# Shaping a minibinder for an archaeal GTP-binding protein

The target is a GTP-binding protein from a Thermoproteota archaeon.

Target sequence: MRMRQIKLYVAGPHRAGKTTLIHYLDPDAVSIDYEGPKSTTTVAFDYGLVYWIPKKKELLPMSKYNKKKEKYSRQEVWKVVLIGTPGQERFAPVRESLVRGCSAVVYVVDSADFDERAINIFTEIGNYFEEGTPLVVLANKQDLKGALTGREVVSRLGTEAPVFETIATKGKNIKEAILALLEMVRRKMQ

Starting minibinder: DEDEEEFEKLMNELFRFFDVLEVFLEFLLPRGGVPPDIMKEYESLKEKFDYAKKTKSIELAEELIKEVKEFIAKILDQVAERYRQ

Predicted complex (target, then binder):
């Protein structure tokens, strides 16, 4: 029996909290560091894997899912892959290929350090996805002084996408945002 | 036991690296399929993974992680080379 799979592209400016988000959901997430032969550019990919049980509204890392696998033997279970890239521009074909393989976007911004970079990256990512691709905005770092509200973030991005006010280091609203996005994907695939 | 915990951790890490390889092979080496030499190397690494599982060898698992990381770098080098065209 083939388990359904969703690939989520985790995007946003450098230091917005993409790695923290992925590792919060999957404590065993891996990072792949690549340094080209000329050693002037590095690429880091974050790769996280969780199992989603829609009826239970649960997101489980592999170790917890494996311990409960028989309990869920009659449940709909989805494999959810989270792929984060550092925004390295010279690997645009790699990024484009990964994005095309993804069903949805998690767009993470630093709410306390929001500038044109967040808008420019958001616009670029929009060029790679089909109209109607599910996307949520994470207005991250809400614990910091001067953090913009989620409403202010999406207004500046120029999007009607759902927004969640998050603190990735504490896991605040992270699972809620991912579950909401996953339901949007599941509904689109039906 | 601590050795069993370490082995299980290495196996989970390897599982994730192989899952990454499958994503990269599917999405980074597109259009016309995966070159035969790349596919042969991937299958050789999978055989080593099965052997490390069977023997429960921490040493083989650690060596394999290094080999898989090098193979990922090789794939990324090929993608970077094609991008410059």
């Amino acid at each position: 029996m083939r388990m359904r799979q969703i690939k989520l592209y985790v995007a946003g400016p450098h230091r917005a909290g993409k790695t923290t988000l992925i590792h919060y959901l999957d404590p065993d997430a891996v990072s792949i560091d690549y340094e080209g032969p000329k050693s002037t550019t590095t690429v880091a990919f974050d790769y996280g894997l969780v199992y989603w049980i829609p009826k239970k509204k649960e997101l489980l890392p592999m170790s917890k899912y494996n311990k409960k696998k028989e309990k869920y033997s009659r449940q709909e279970v989805w494999k959810v892959v989270l792929i984060g890239t550092p925004g390295q521009e010279r690997f645009a074909p790699v990024r484009e290929s990964l994005v095309r393989g993804c069903s949805a976007v998690v767009y993470v911004v630093d709410s306390a350090d929001f500038d044109e970079r967040a808008i420019n990256i958001f616009t670029e990512i929009g060029n790679y996805f089909e109209e109607g691709t599910p996307l949520v905005v994470l207005a991250n770092k809400q614990d910091l002084k001067g953090a913009l509200t989620g409403r202010e973030v999406v207004s500046r991005l120029g999007t009607e996408a759902p927004v969640f006010e998050t603190i990735a280091t504490k896991g605040k609203n992270i699972k809620e945002a991912i579950l909401a996005l996953l339901e949007m994907v599941r509904r689109k695939m039906q | 036991d601590e050795d069993e915990e370490e082995f299980e951790k290495l196996m989970n890490e390897l599982f994730r690296f192989f899952d990454v390889l499958e994503v990269f092979l599917e999405f980074l080496l597109p259009r016309g399929g995966v070159p035969p030499d790349i596919m042969k190397e991937y299958e050789s690494l999978k055989e080593k993974f099965d052997y490390a599982k069977k023997t429960k060898s921490i040493e083989l698992a650690e060596e394999l992680i290094k080999e898989v990381k090098e193979f990922i770098a090789k794939i990324l080098d090929q993608v970077a080379e094609r991008y410059r065209q």

All structures and binding changes here are computed predictions, not measurements.

## 1. Pro30Glu

Consider Pro30Glu in the binder's first helix, where the proline makes no lasting contact with the target. Does it raise, lower, or preserve predicted binding?

It raises it. Glu30 forms a salt bridge with Arg100 in a target loop, and the neighboring binder residue Arg31 pairs with target Glu96. These complementary charges probably outweigh some packing lost elsewhere. This mutant becomes the incumbent, the best design so far and the base for further replacements.

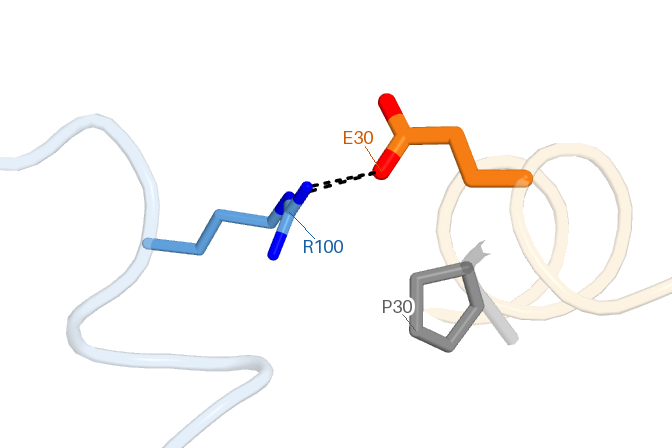
Pro30Glu beside target Arg100, with the old side chain in gray, the new one in orange and target residues in blue. These views use one predicted model apiece and draw its polar contacts as dashes; a bond that most other predictions lack is treated as absent in the text.

## 2. Phe17Gln

Phe17, in the first helix, rests against Val30 and Ile32 on a target strand. Is the interaction likely to be reinforced by Phe17Gln?

No, it is predicted to be badly undermined. Gln17 finds no stable partner, and binder Asn12 loses its hydrogen bond to target Asp28. A polar amide seems a poor substitute for a ring covering two hydrophobic side chains. The incumbent stays.

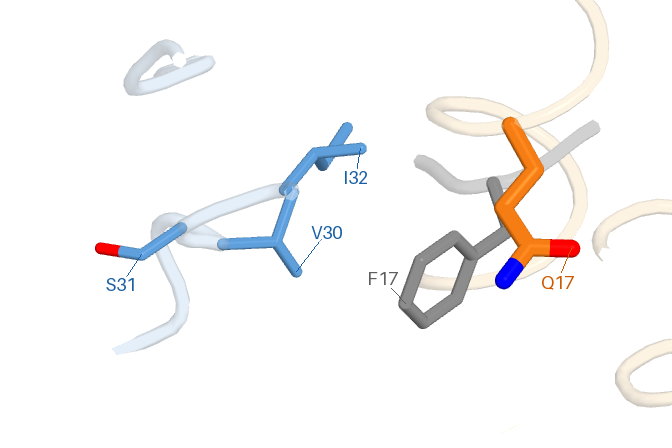
Phe17Gln with target Val30, Ser31 and Ile32.

## 3. Ile72Leu

From the binder's third helix, Ile72 also touches target Ile32. Does Ile72Leu improve predicted binding, or is it a liability?

Neither; it is about neutral. Leu72 makes the same contact, suggesting that either branching pattern suits this hydrophobic spot. The incumbent keeps Ile72.

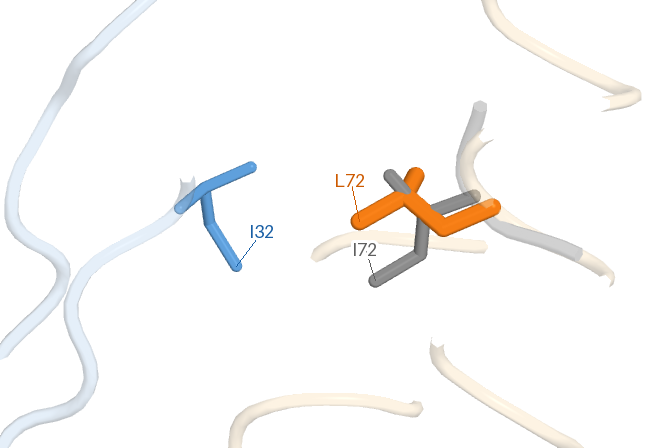
Ile72Leu next to target Ile32.

## 4. Phe15Leu + Arg16Glu

In the first helix, Phe15 lies against target Leu49 and Met62. Arg16 forms a salt bridge with target Asp26, hydrogen-bonds to the Asp28 backbone and touches Ala29, Val30 and Tyr47. Does Phe15Leu + Arg16Glu cost us anything in predicted binding?

Yes, a great deal. The mutant cannot be placed reliably on the target, so its contacts are unknown. Glu16 might be repelled by the acidic loop, and Leu15 might cover less hydrophobic surface, but the two effects cannot be separated. Both replacements are dropped.

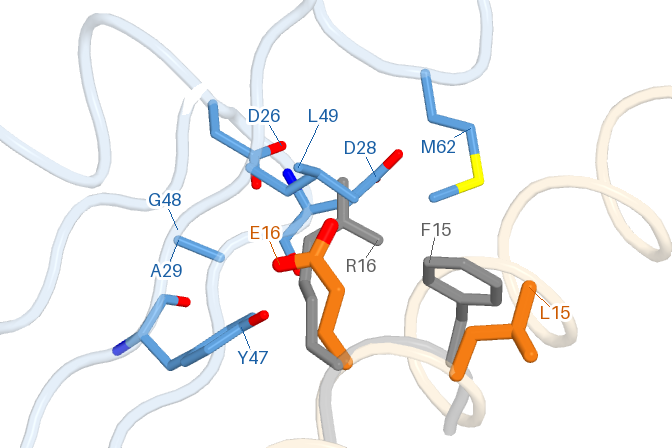
Phe15Leu + Arg16Glu with target Asp26, Asp28, Tyr47, Leu49 and Met62.

## 5. Ala73Arg + Tyr83Asp

On the third helix, Ala73 touches target Tyr34, and Tyr83 lies over Ala92 and Pro93 in a target helix. Would Ala73Arg + Tyr83Asp be a gain or a loss for binding?

A predicted loss. Arg73 still touches Tyr34 and adds a hydrogen bond to the target's Asp33 backbone. Asp83 keeps Pro93 and hydrogen-bonds to target Ser97, but leaves Ala92. The salt bridges of binder Glu30 and Arg31 disappear, which may cost more than the new bonds repay. Neither replacement is kept.

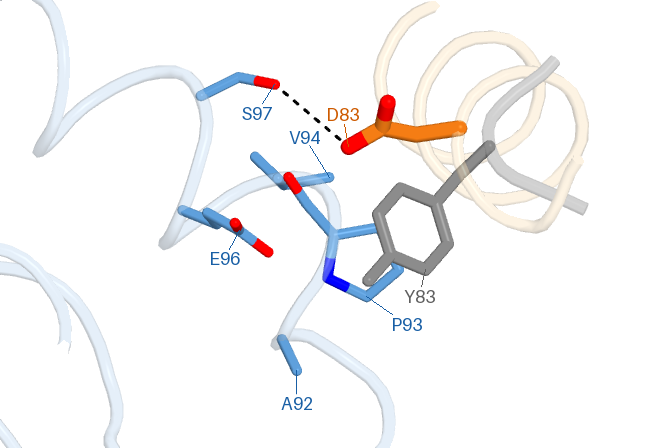
Tyr83Asp with target Ala92, Pro93, Val94, Glu96 and Ser97.

## 6. Glu13Pro + Ala73Leu

Glu13, in the first helix, touches target Val30 and the similarly charged Asp28, while binder Ala73 meets target Tyr34. Can you say whether Glu13Pro + Ala73Leu raises, lowers, or preserves predicted binding?

It lowers it. Leu73 keeps the Tyr34 contact, but Pro13 only grazes its partners, and binder Phe15 comes away from target Leu49 and Met62. Proline lacks the backbone NH that a helix relies on and may distort this stretch, though Leu73 could share the blame. The incumbent stands.

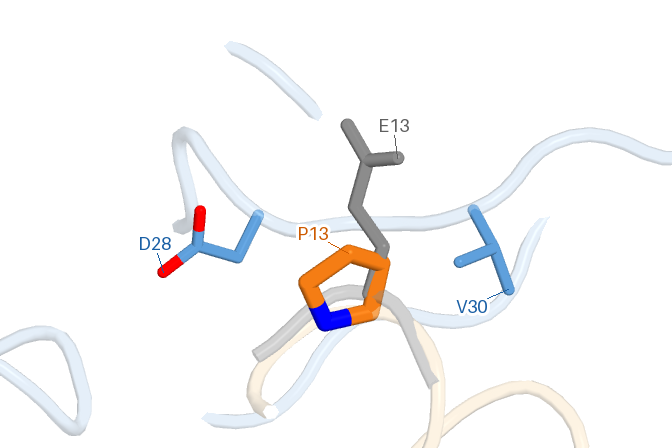
Glu13Pro with target Asp28 and Val30.

## 7. Glu13Asp

Consider Glu13Asp, which shortens the acidic side chain lying against target Asp28 and Val30. Does it raise, lower, or preserve predicted binding?

It roughly preserves it. Asp13 keeps Val30 and withdraws from Asp28. Binder Glu26 gains a salt bridge with target Arg100, while binder Asn12 loses its hydrogen bond to Asp28. The changes seem to cancel, and Glu13 stays.

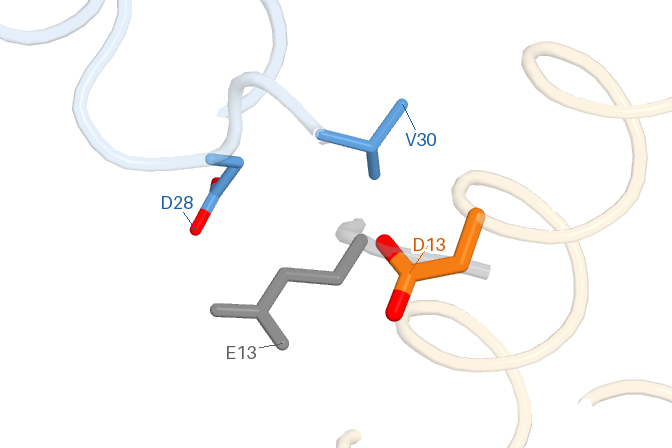
Glu13Asp with target Asp28 and Val30.

## 8. Tyr83His

Near the end of the third helix, Tyr83 covers target Ala92 and Pro93. Is the interaction likely to be reinforced by Tyr83His?

No, it is likely left about as is. His83 gives up Ala92 but stays on Pro93. Aromatic rings stack well on proline, and a smaller ring appears sufficient. The incumbent retains Tyr83.

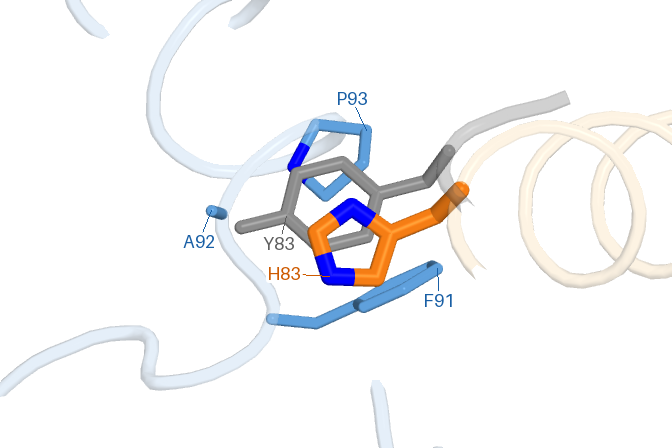
Tyr83His with target Phe91, Ala92 and Pro93, the old binder superimposed on the new pose.

## 9. Val23Met

Val23, in the first helix, only brushes target Lys7 and Ser97. Does Val23Met improve predicted binding, or is it a liability?

It improves it. Met23 reaches Phe45 on a target strand and Leu98 on a target helix, and binder Val79 gains contact with target Phe91. The longer, flexible side chain probably fills hydrophobic space that valine leaves empty. This mutant is the new incumbent.

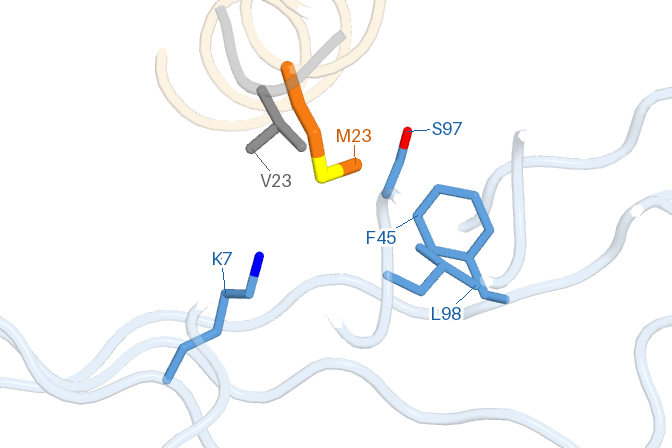
Val23Met with target Lys7, Phe45, Ser97 and Leu98.

## 10. Ala80Glu

Ala80, on the third helix, sits against Phe91 in a target loop. Does Ala80Glu cost us anything in predicted binding?

Yes, the loss is large. Glu80 touches target Pro93 instead, and the packing rearranges: binder Met23, Phe24 and Val79 lose target Phe45, Val94 and Phe91, respectively, while other contacts form. In this pose the carboxylate has no polar partner, which may explain the penalty. Ala80 stays.

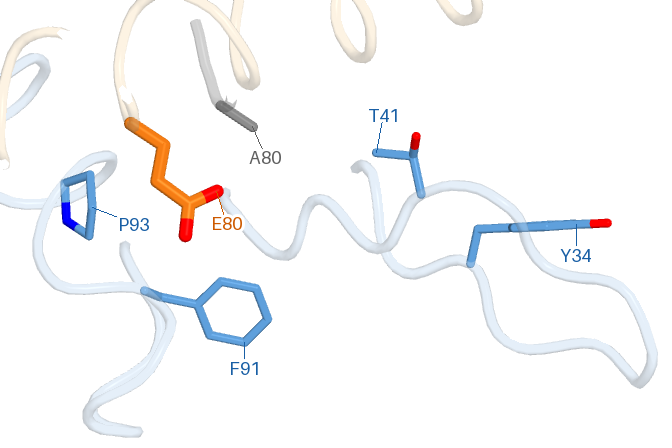
Ala80Glu with target Tyr34, Thr41, Phe91 and Pro93.

## 11. Glu13Gln + Arg16Asn

Both positions face the target's acidic loop from the first helix. Glu13 lies near target Asp28, while Arg16 pairs with Asp26, bonds to the Asp28 backbone and touches Val30, Tyr47 and Leu49. Would Glu13Gln + Arg16Asn be a gain or a loss for binding?

A predicted gain. Gln13 touches Asp28 and Val30 without the charge repulsion. Asn16 hydrogen-bonds to Asp26 and the Asp28 backbone, keeping Val30 and Tyr47 but not Leu49. Neutral amides seem to suit this loop even without the salt bridge, though neither replacement can be credited alone. Both enter the incumbent.

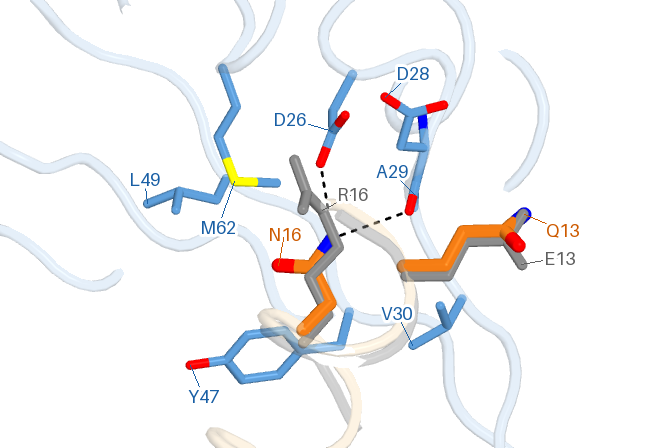
Glu13Gln + Arg16Asn with target Asp26, Asp28, Val30, Tyr47 and Leu49.

## 12. Leu76Phe + Asp77His

Leu76 and Asp77, on the third helix, both touch target Tyr34, and Asp77 hydrogen-bonds to it. Can you tell whether Leu76Phe + Asp77His raises, lowers, or preserves predicted binding?

It lowers it. Phe76 extends to target Phe45 and Val94, but His77 loses the hydrogen bond and hardly meets Tyr34. Binder Met23 leaves Phe45, and binder Arg31 loses its salt bridge. The larger ring may simply displace useful packing, or the missing hydrogen bond may be responsible. The pair is dropped.

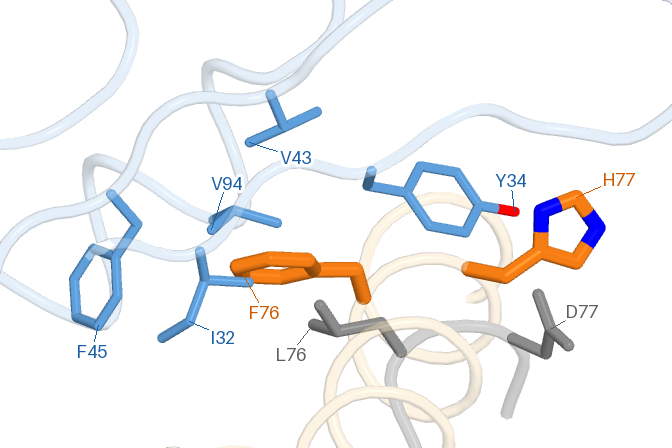
Leu76Phe + Asp77His with target Ile32, Tyr34, Val43, Phe45 and Val94.

## 13. Asp19Tyr

Consider Asp19Tyr in the first helix, where the aspartate hydrogen-bonds to Tyr47 and forms a salt bridge with Lys79, both on target strands. Does it raise, lower, or preserve predicted binding?

It lowers it sharply. Tyr19 rests on Tyr47 but makes neither polar interaction. Farther away, binder Phe24 loses target Ser97, and binder Arg31 loses target Glu96. Besides removing polar bonds, the bulky ring may disturb how the helix sits. The incumbent is unchanged.

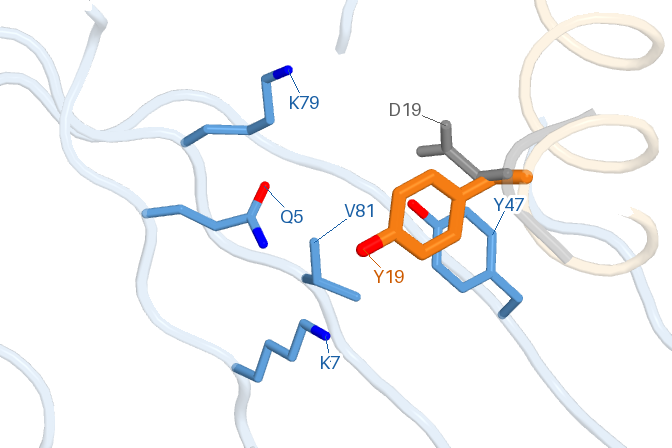
Asp19Tyr with target Gln5, Lys7, Tyr47, Lys79 and Val81.

## 14. Phe15Asp

The ring of binder Phe15 lies against Leu49 on a target strand and Met62 on a target helix. Is the interaction likely to be reinforced by Phe15Asp?

No, it is likely undermined. Asp15 loses Leu49 and scarcely reaches Met62, and binder Asp19 loses its salt bridge with target Lys79. A short, charged side chain presumably leaves this hydrophobic patch uncovered. Phe15 stays.

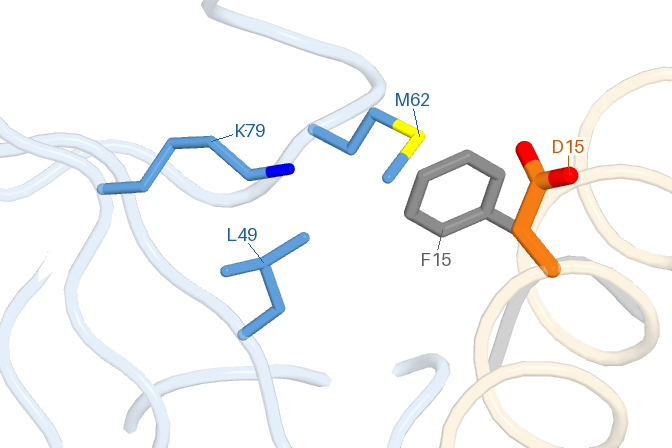
Phe15Asp with target Leu49, Met62 and Lys79.

## 15. Asp19Gly + Ala80Glu

Binder Asp19 bonds to target Tyr47 and Lys79, while binder Ala80 touches target Phe91. Does Asp19Gly + Ala80Glu improve predicted binding, or is it a liability?

Neither; it is about neutral. Gly19 only skims Tyr47. Glu80 now stays on Phe91 and hydrogen-bonds to target Tyr34, and binder Glu8 gains a salt bridge with target Lys67.

Ala80Glu alone fares far worse on an earlier incumbent, so its effect seems to depend on context, perhaps on finding a polar partner. Asp19's bonds evidently can be spared here, which points to bulk as part of tyrosine's problem. The incumbent keeps Asp19 and Ala80.

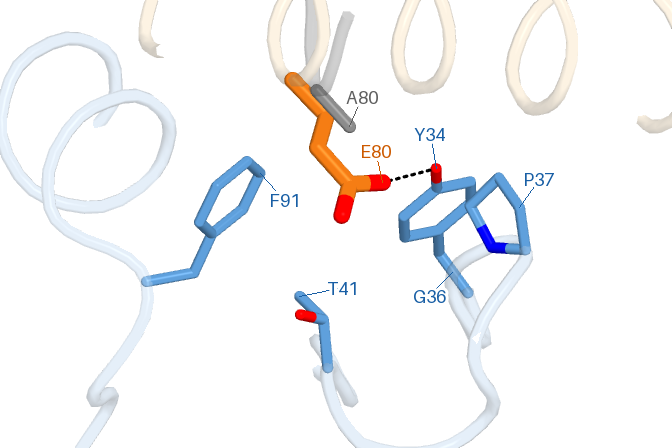
Ala80Glu with target Tyr34, Gly36, Pro37, Thr41 and Phe91.

## 16. Asp19Trp + Phe24Met

In the first helix, Asp19 engages target Tyr47 and Lys79, and Phe24 nestles against target Phe45, Val94 and Ser97. Does Asp19Trp + Phe24Met cost us anything in predicted binding?

Yes, it weakens it, and the binder shifts on the target. Trp19 lands on target Lys7, Ile83 and Leu98, while Met24 makes only faint contact with Ser97. Binder Lys9 and Asn12 lose their polar bonds to the acidic loop. Bulk at 19, the missing ring at 24, or both may drive the move. Neither replacement is kept.

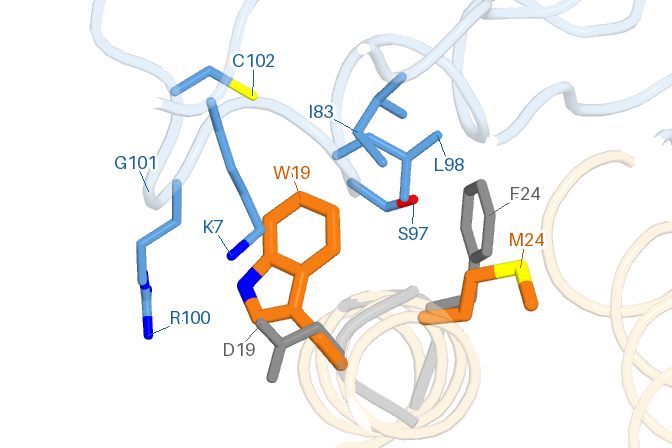
Asp19Trp + Phe24Met with target Lys7, Ile83, Ser97 and Leu98, the old binder superimposed on the new pose.

## 17. Glu30Gln

Binder Glu30 forms a salt bridge with target Arg100. Would Glu30Gln be a gain or a loss for binding?

A predicted loss. Gln30 holds no lasting contact, and binder Tyr83 slips off target Phe91 and Ala92. Glutamine is nearly the same size as glutamate, so the charge is probably what makes Glu30 preferable to both glutamine and proline. The incumbent keeps it.

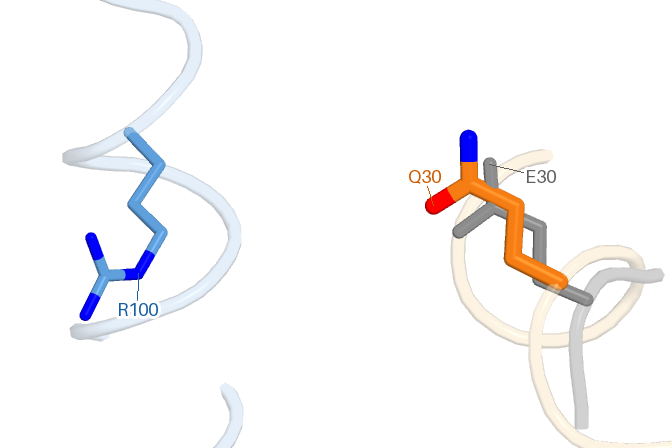
Glu30Gln beside target Arg100.

## The resulting design

The best design carries Glu13Gln + Arg16Asn + Val23Met + Pro30Glu. It is predicted to bind far better than the starting minibinder, with a confidently modelled interface.

Final sequence: DEDEEEFEKLMNQLFNFFDVLEMFLEFLLERGGVPPDIMKEYESLKEKFDYAKKTKSIELAEELIKEVKEFIAKILDQVAERYRQ

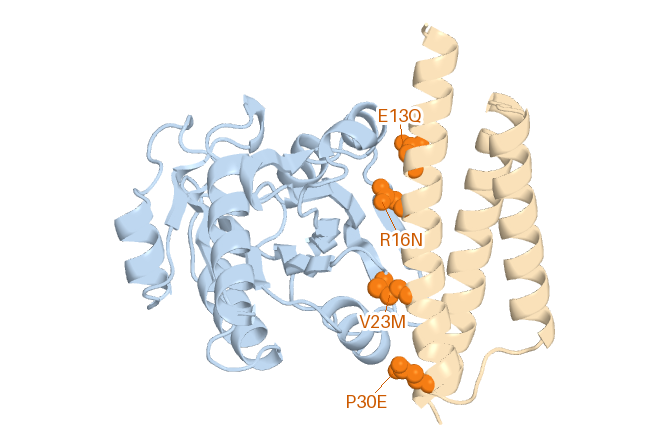
The whole final complex, with the target in pale blue, the binder in pale orange and side chains that differ from the start as orange spheres.

## What this target wants

The predictions favor large hydrophobic side chains along the binder's first helix: Phe15 on target Leu49 and Met62, Phe17 on Val30 and Ile32, and Met23 on Phe45 and Leu98. Phe24 joins this patch, though it is never tested alone. At the polar margins, they favor a negative charge at binder position 30 for target Arg100, and the amide pair Gln13 and Asn16 for the loop bearing target Asp26 and Asp28.

On the third helix, isoleucine or leucine serves at binder position 72, and tyrosine or histidine at 83. Ala73, Leu76 and Asp77 hold target Tyr34, and no mutant that changes them improves predicted binding. Alanine is the safer choice at 80, where glutamate depends on context.

The predictions argue against polar side chains at binder positions 15 and 17, and against bulky rings at 19, where aspartate fits. Proline at 13, glutamate at 16 and aspartate at 83 are also suspect, although each appears only alongside another replacement.